The starting design is a 120-residue nanobody (VHH) set against the helices and an adjoining loop of acyl carrier protein from Pseudomonas fluorescens.

Target sequence: MSGRGLMTRELIQKRVITVLGSHDKIPPEKLTLDSHFANDLGLNSLDVVEVMLAMEDEFGFEISDADAERLMCPSDIVQYIYDKEDIF

Starting nanobody: EVQLVESGGGLVQAGGSLRLSCAASGFTGPPLFMTWYRQAPGKEREWVAAILLAGSTEYADSVKGRFTISRDNSKNTVYLQMNSLKPEDTAVYYCNVLGRGPGVPLSDYWGQGTQVTVSS

Numbering is sequential along each chain. The nanobody's CDR1 covers target I17 through L32 and F33, with L32 also reaching P28 and L31. CDR2 follows the target from P28 to L33. Target K14 forms hydrogen bonds with binder Y37 and N96 and a salt bridge with D108, while binder W47 and L106 rest against target E10 and T18, respectively.

All structures and effects described here are computational predictions, with the interface assessed in models rather than by experiment. Each variant is compared with its parent, the best design up to that point, and every replacement is in the binder.

With L32R installed, the nanobody is predicted to be a far inferior binder. The parent's leucine lies against target I17, P28 and L31, whereas the arginine variant cannot be placed reliably. A long, charged side chain is probably a poor match for this nonpolar patch.

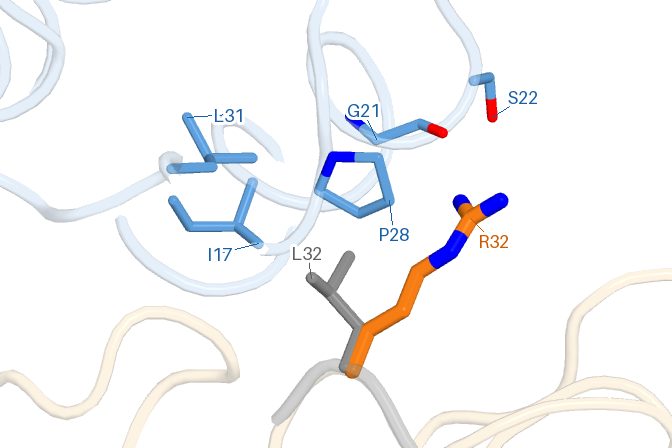
L32R, laid onto the parent's pose, near target I17, G21, S22, P28 and L31, with the old side chain gray, the new one orange and target residues blue. Dashes in these pictures mark polar contacts in a single prediction; only those that persist from model to model count as bonds in the text.

Pairing L32W with D108Y gives a large predicted regression from the parent. No dependable binding geometry emerges. Tryptophan adds bulk beside target I17, and tyrosine removes the negative charge that pairs with target K14. Either could be costly, and this variant does not separate them.

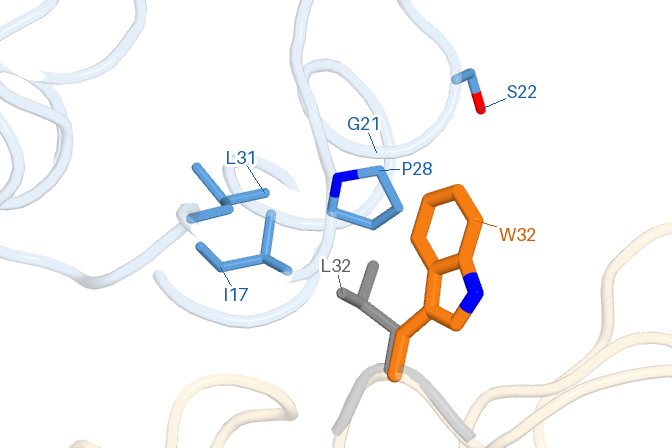
L32W, laid onto the parent's pose, near target I17, G21, S22, P28 and L31.

When L32F is included, the binder is expected to underperform the parent. Leucine's contacts with target I17, P28 and L31 give way to an uncertain placement. Phenylalanine is also hydrophobic, so the site appears to care about shape, and a flat ring may fit less well than a branched aliphatic chain.

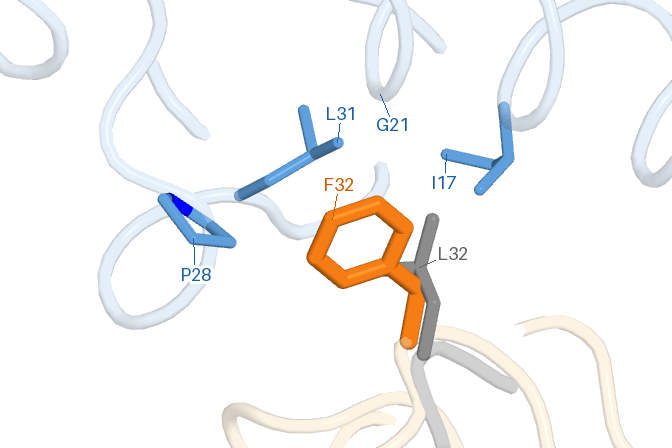
L32F beside target I17, G21, P28 and L31.

Predicted affinity after L32R together with L53W is greatly reduced. In the parent, these leucines flank target P28, with L53 also meeting E29, but the variant has no trustworthy pose. L32R alone already causes a large loss, so little can be learned about the tryptophan.

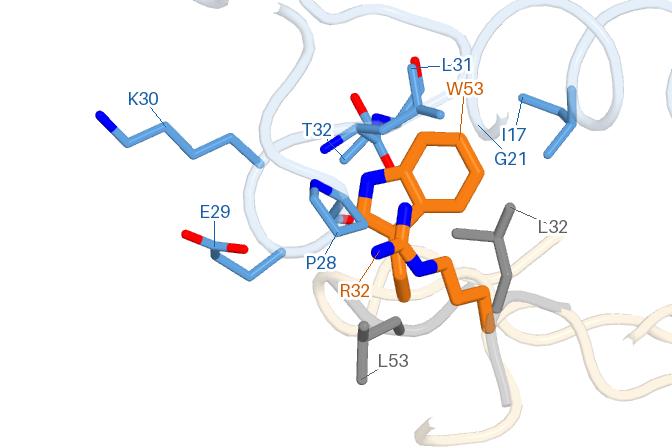
L32R and L53W, laid onto the parent's pose, near target I17, G21 and P28 through T32.

For F33I combined with R100P, computed binding is higher. Phenylalanine contacts target I17, and isoleucine keeps that contact while adding K14, plausibly along the lysine's hydrocarbon stem. In CDR3, R100 only grazes target G21 and S22, and proline makes no lasting contact, though it could stiffen the loop. The gain cannot be assigned to either replacement alone. Both carry forward in the new parent.

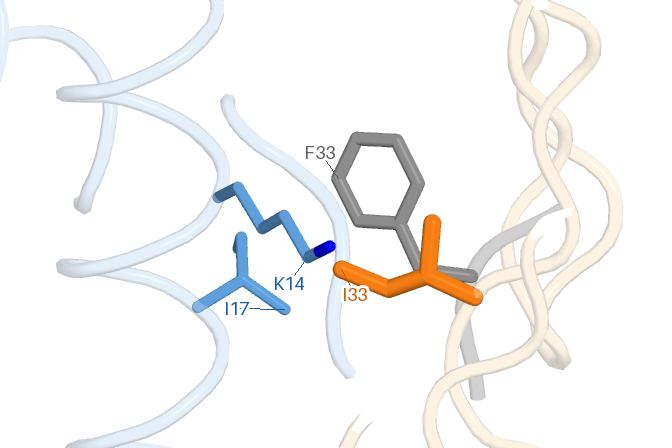
F33I beside target K14 and I17.

With L52V in place, the model predicts a much poorer binder. CDR2 residue L52 rests on target T32 in the parent, and the valine variant finds no convincing position. Valine is one carbon shorter and branches nearer the backbone, so it may fail to span the gap to the target loop.

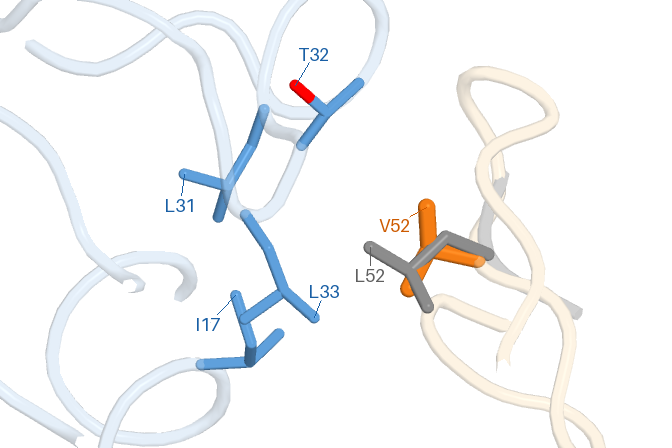
L52V beside target I17, L31, T32 and L33.

The replacement L53I marks a steep regression in modelled binding. Leucine sits against target P28 and E29, whereas isoleucine only brushes them. Because the two side chains are isomers, the likely cause is the position of the branch, which changes how closely the tip can approach the proline ring.

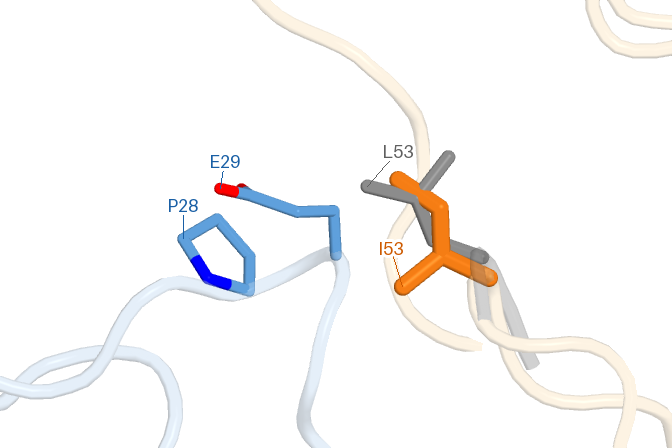
L53I beside target P28 and E29.

Carrying A54F, the nanobody is predicted to fall far behind the parent. In this parent, alanine lies in light contact with the target stretch from E29 to T32. With phenylalanine, the arrangement of the complex is unresolved. There may be room for a methyl group here but not for an aromatic ring.

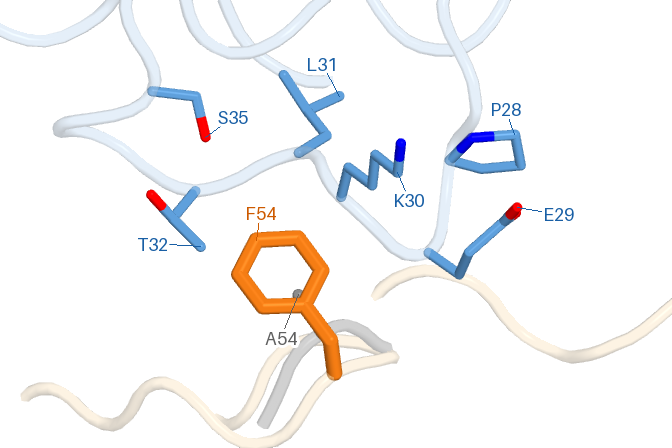
A54F, laid onto the parent's pose, near target P28 through T32 and S35.

Expected affinity after L32Y plus L106I is sharply reduced. The parent sets L32 against target I17 and L106 against target G21, and the variant cannot be positioned with confidence. The result agrees with the earlier cost of a ring at binder position 32, although the isoleucine may also contribute.

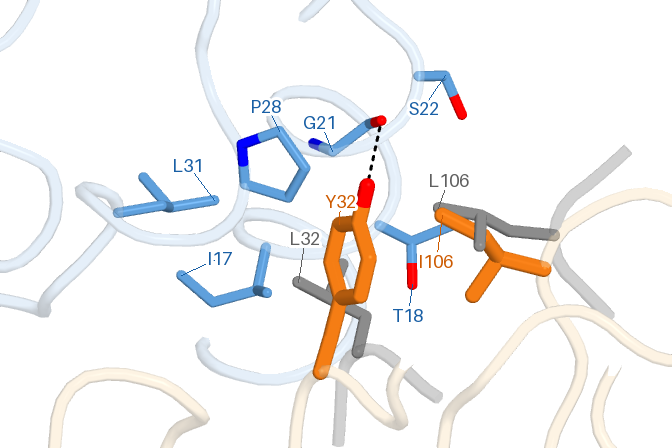
L32Y and L106I beside target I17, T18, G21, S22, P28 and L31.

For I33V, predicted binding is about steady. Isoleucine lies against target K14 and I17, while the shorter valine retains only a faint touch on I17. The thinner contact carries no evident penalty, which suggests that isoleucine's extra carbon contributes little. The parent keeps I33.

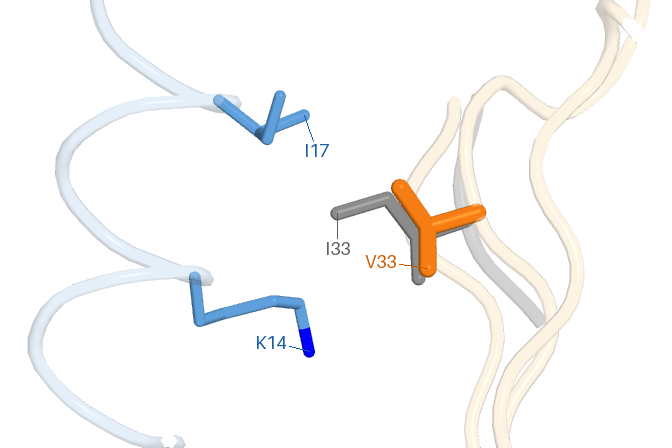
I33V beside target K14 and I17.

With L32W installed on its own, the design is expected to be a far weaker binder. Leucine contacts target I17, whereas tryptophan leaves it for G21, P28 and L31. Elsewhere, binder Y37 gains a hydrogen bond to target K14 and L52 reaches target L33, but CDR3 residues L98 and L106 lose target T18 and G21, respectively. The large ring seems to shift the nanobody, and the new contacts do not make up for the change.

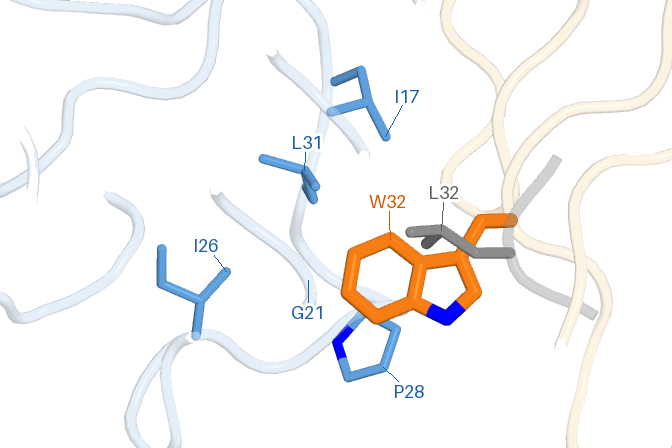
L32W beside target I17, G21, I26, P28 and L31.

The replacement I33Y yields a predicted improvement on the parent. Tyrosine preserves isoleucine's contacts with target K14 and I17 and adds a hydrogen bond to Q13. Its ring can cover the nonpolar parts of the helix while its hydroxyl reaches a polar partner, a combination that probably accounts for the gain. This variant becomes the parent.

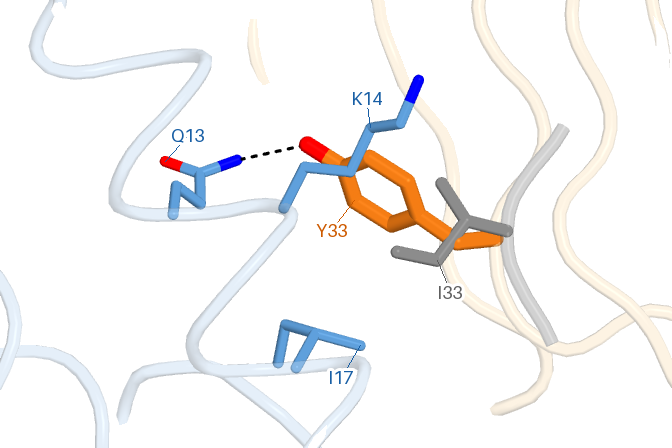
I33Y beside target Q13, K14 and I17.

As long as L106H is included, the binder is modelled to trail the parent. Leucine lies across target T18 and G21, whereas histidine contacts S22 instead. Binder Y37 picks up a hydrogen bond to target K14, but binder L32 loses target L31. The more polar, planar side chain may cover this part of the helix less effectively.

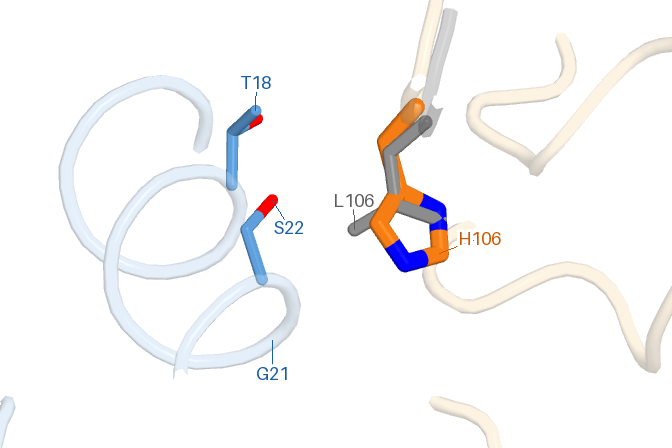
L106H beside target T18, G21 and S22.

Computed affinity after Y33N is reduced. Tyrosine's hydrogen bond to target Q13 and its packing against K14 and I17 all disappear, leaving asparagine without a stable partner. Asparagine can form hydrogen bonds, but it is probably too short to reach Q13 and too polar to cover I17.

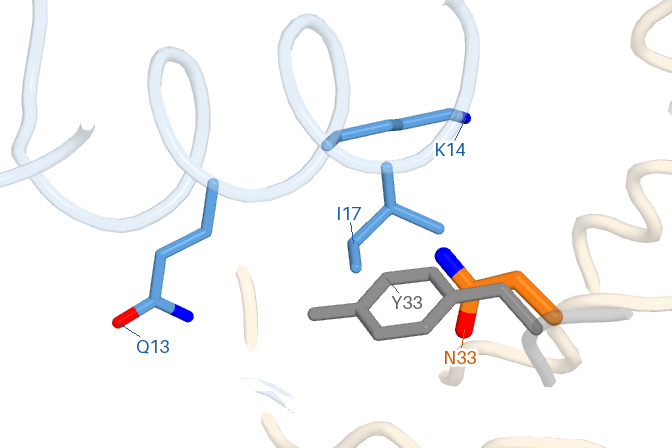
Y33N beside target Q13, K14 and I17.

For A54H together with E58I, predicted binding is much lower. Alanine contacts target K30 in this parent, while histidine moves to T32, which binder S56 no longer touches. Glutamate lies against target L33, but isoleucine merely skims Q13. CDR2 appears to lose its alignment with the target loop. The histidine's bulk would fit the A54F result, but neither replacement is isolated.

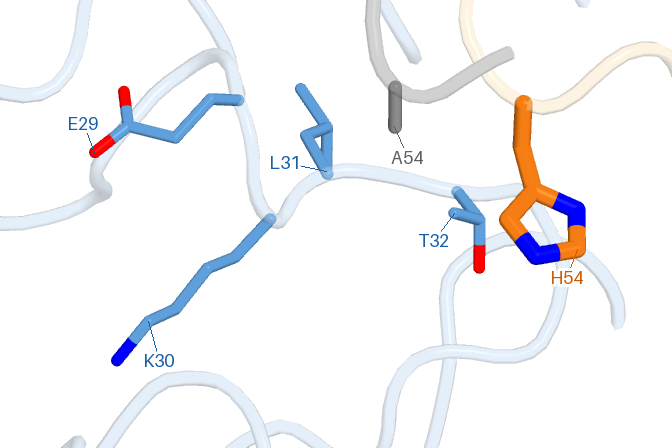
A54H beside target E29, K30, L31 and T32.

With L98V installed, the nanobody is predicted to be a superior binder. Leucine contacts target T18, and valine keeps T18 while adding K14. Binder L106 gains target S22, although binder L32 gives up target P28 and L31. The smaller side chain may let CDR3 settle closer to the helix, at some expense to CDR1. V98 is carried into the new parent.

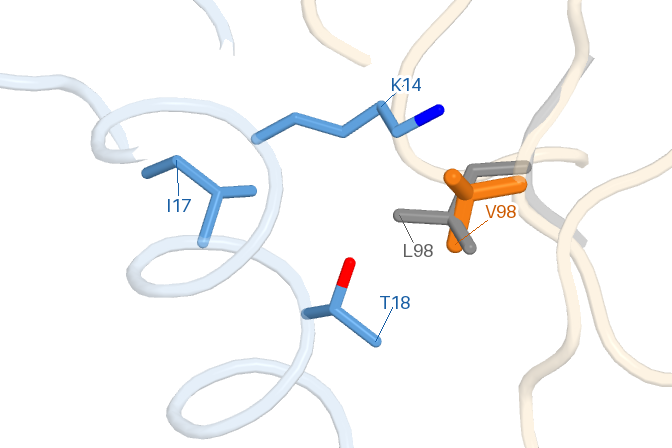
L98V beside target K14, I17 and T18.

The replacement L106P is a regression from the parent in expected binding. Leucine spans target G21 and S22, whereas proline retains only S22. Binder L32 gains target G21 and P28, evidently without compensating. Like histidine, proline loses G21, suggesting that leucine's cover of this exposed patch of helix matters. Proline may also constrain CDR3 unfavorably.

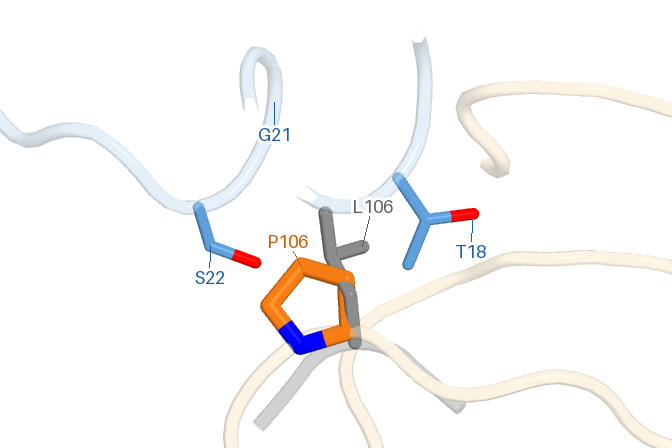
L106P beside target T18, G21 and S22.

When L32D and V98L are both included, the binder is predicted to fall well short of the parent. L32 on target I17 and V98 on target K14 and T18 are replaced by a complex of uncertain geometry. V98L reverses an earlier gain, but leucine at that position is compatible with a defined pose in previous parents. The charged aspartate facing I17 is therefore the likelier cause of the disruption.

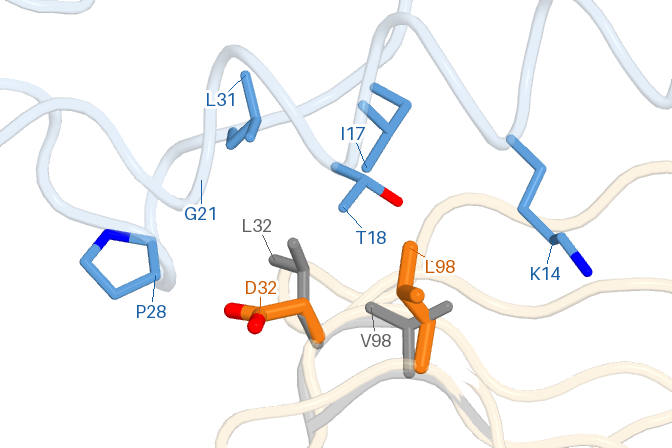
V98L and L32D, laid onto the parent's pose, near target K14, I17, T18, G21, P28 and L31.

The best design overall is the L98V variant, which differs from the start by F33Y, L98V and R100P. It is predicted to bind far better than the starting nanobody, and its interface is modelled with confidence.

Final nanobody: EVQLVESGGGLVQAGGSLRLSCAASGFTGPPLYMTWYRQAPGKEREWVAAILLAGSTEYADSVKGRFTISRDNSKNTVYLQMNSLKPEDTAVYYCNVVGPGPGVPLSDYWGQGTQVTVSS

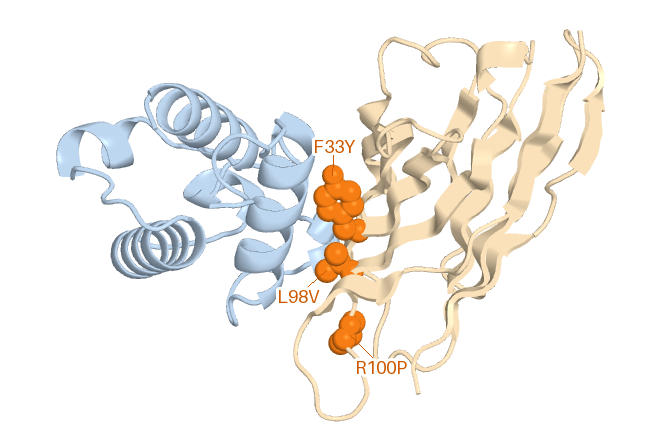
The whole final complex, with the target pale blue, the binder pale orange and side chains that differ from the start shown as orange spheres.

The predictions favor a binder that covers the target helix around K14 and I17 with closely fitted side chains. Binder position 33 does best with tyrosine, which lies over both residues and hydrogen-bonds to target Q13. Isoleucine and valine are workable there, while the short, polar asparagine is disfavored. Position 32 calls for leucine against target I17, since every variant with a charged or aromatic residue there does worse. In CDR3, valine is preferred to leucine at 98, against target K14 and T18, and leucine to histidine or proline at 106, over target G21 and S22. The final model retains the N96 hydrogen bond and D108 salt bridge to target K14, and W47 against target E10, though none is tested alone. The separate value of binder P100 also remains unknown.

Along the target loop, the predictions favor keeping CDR2 as it is: leucine at 52 against target I17 and T32, leucine at 53 against P28 and E29, and a small alanine at 54 beside K30, with binder S56 and E58 meeting target T32 and L33. The main things to avoid are charge or rings at binder position 32, bulk at 54, and seemingly conservative swaps to β-branched residues at 52 or 53.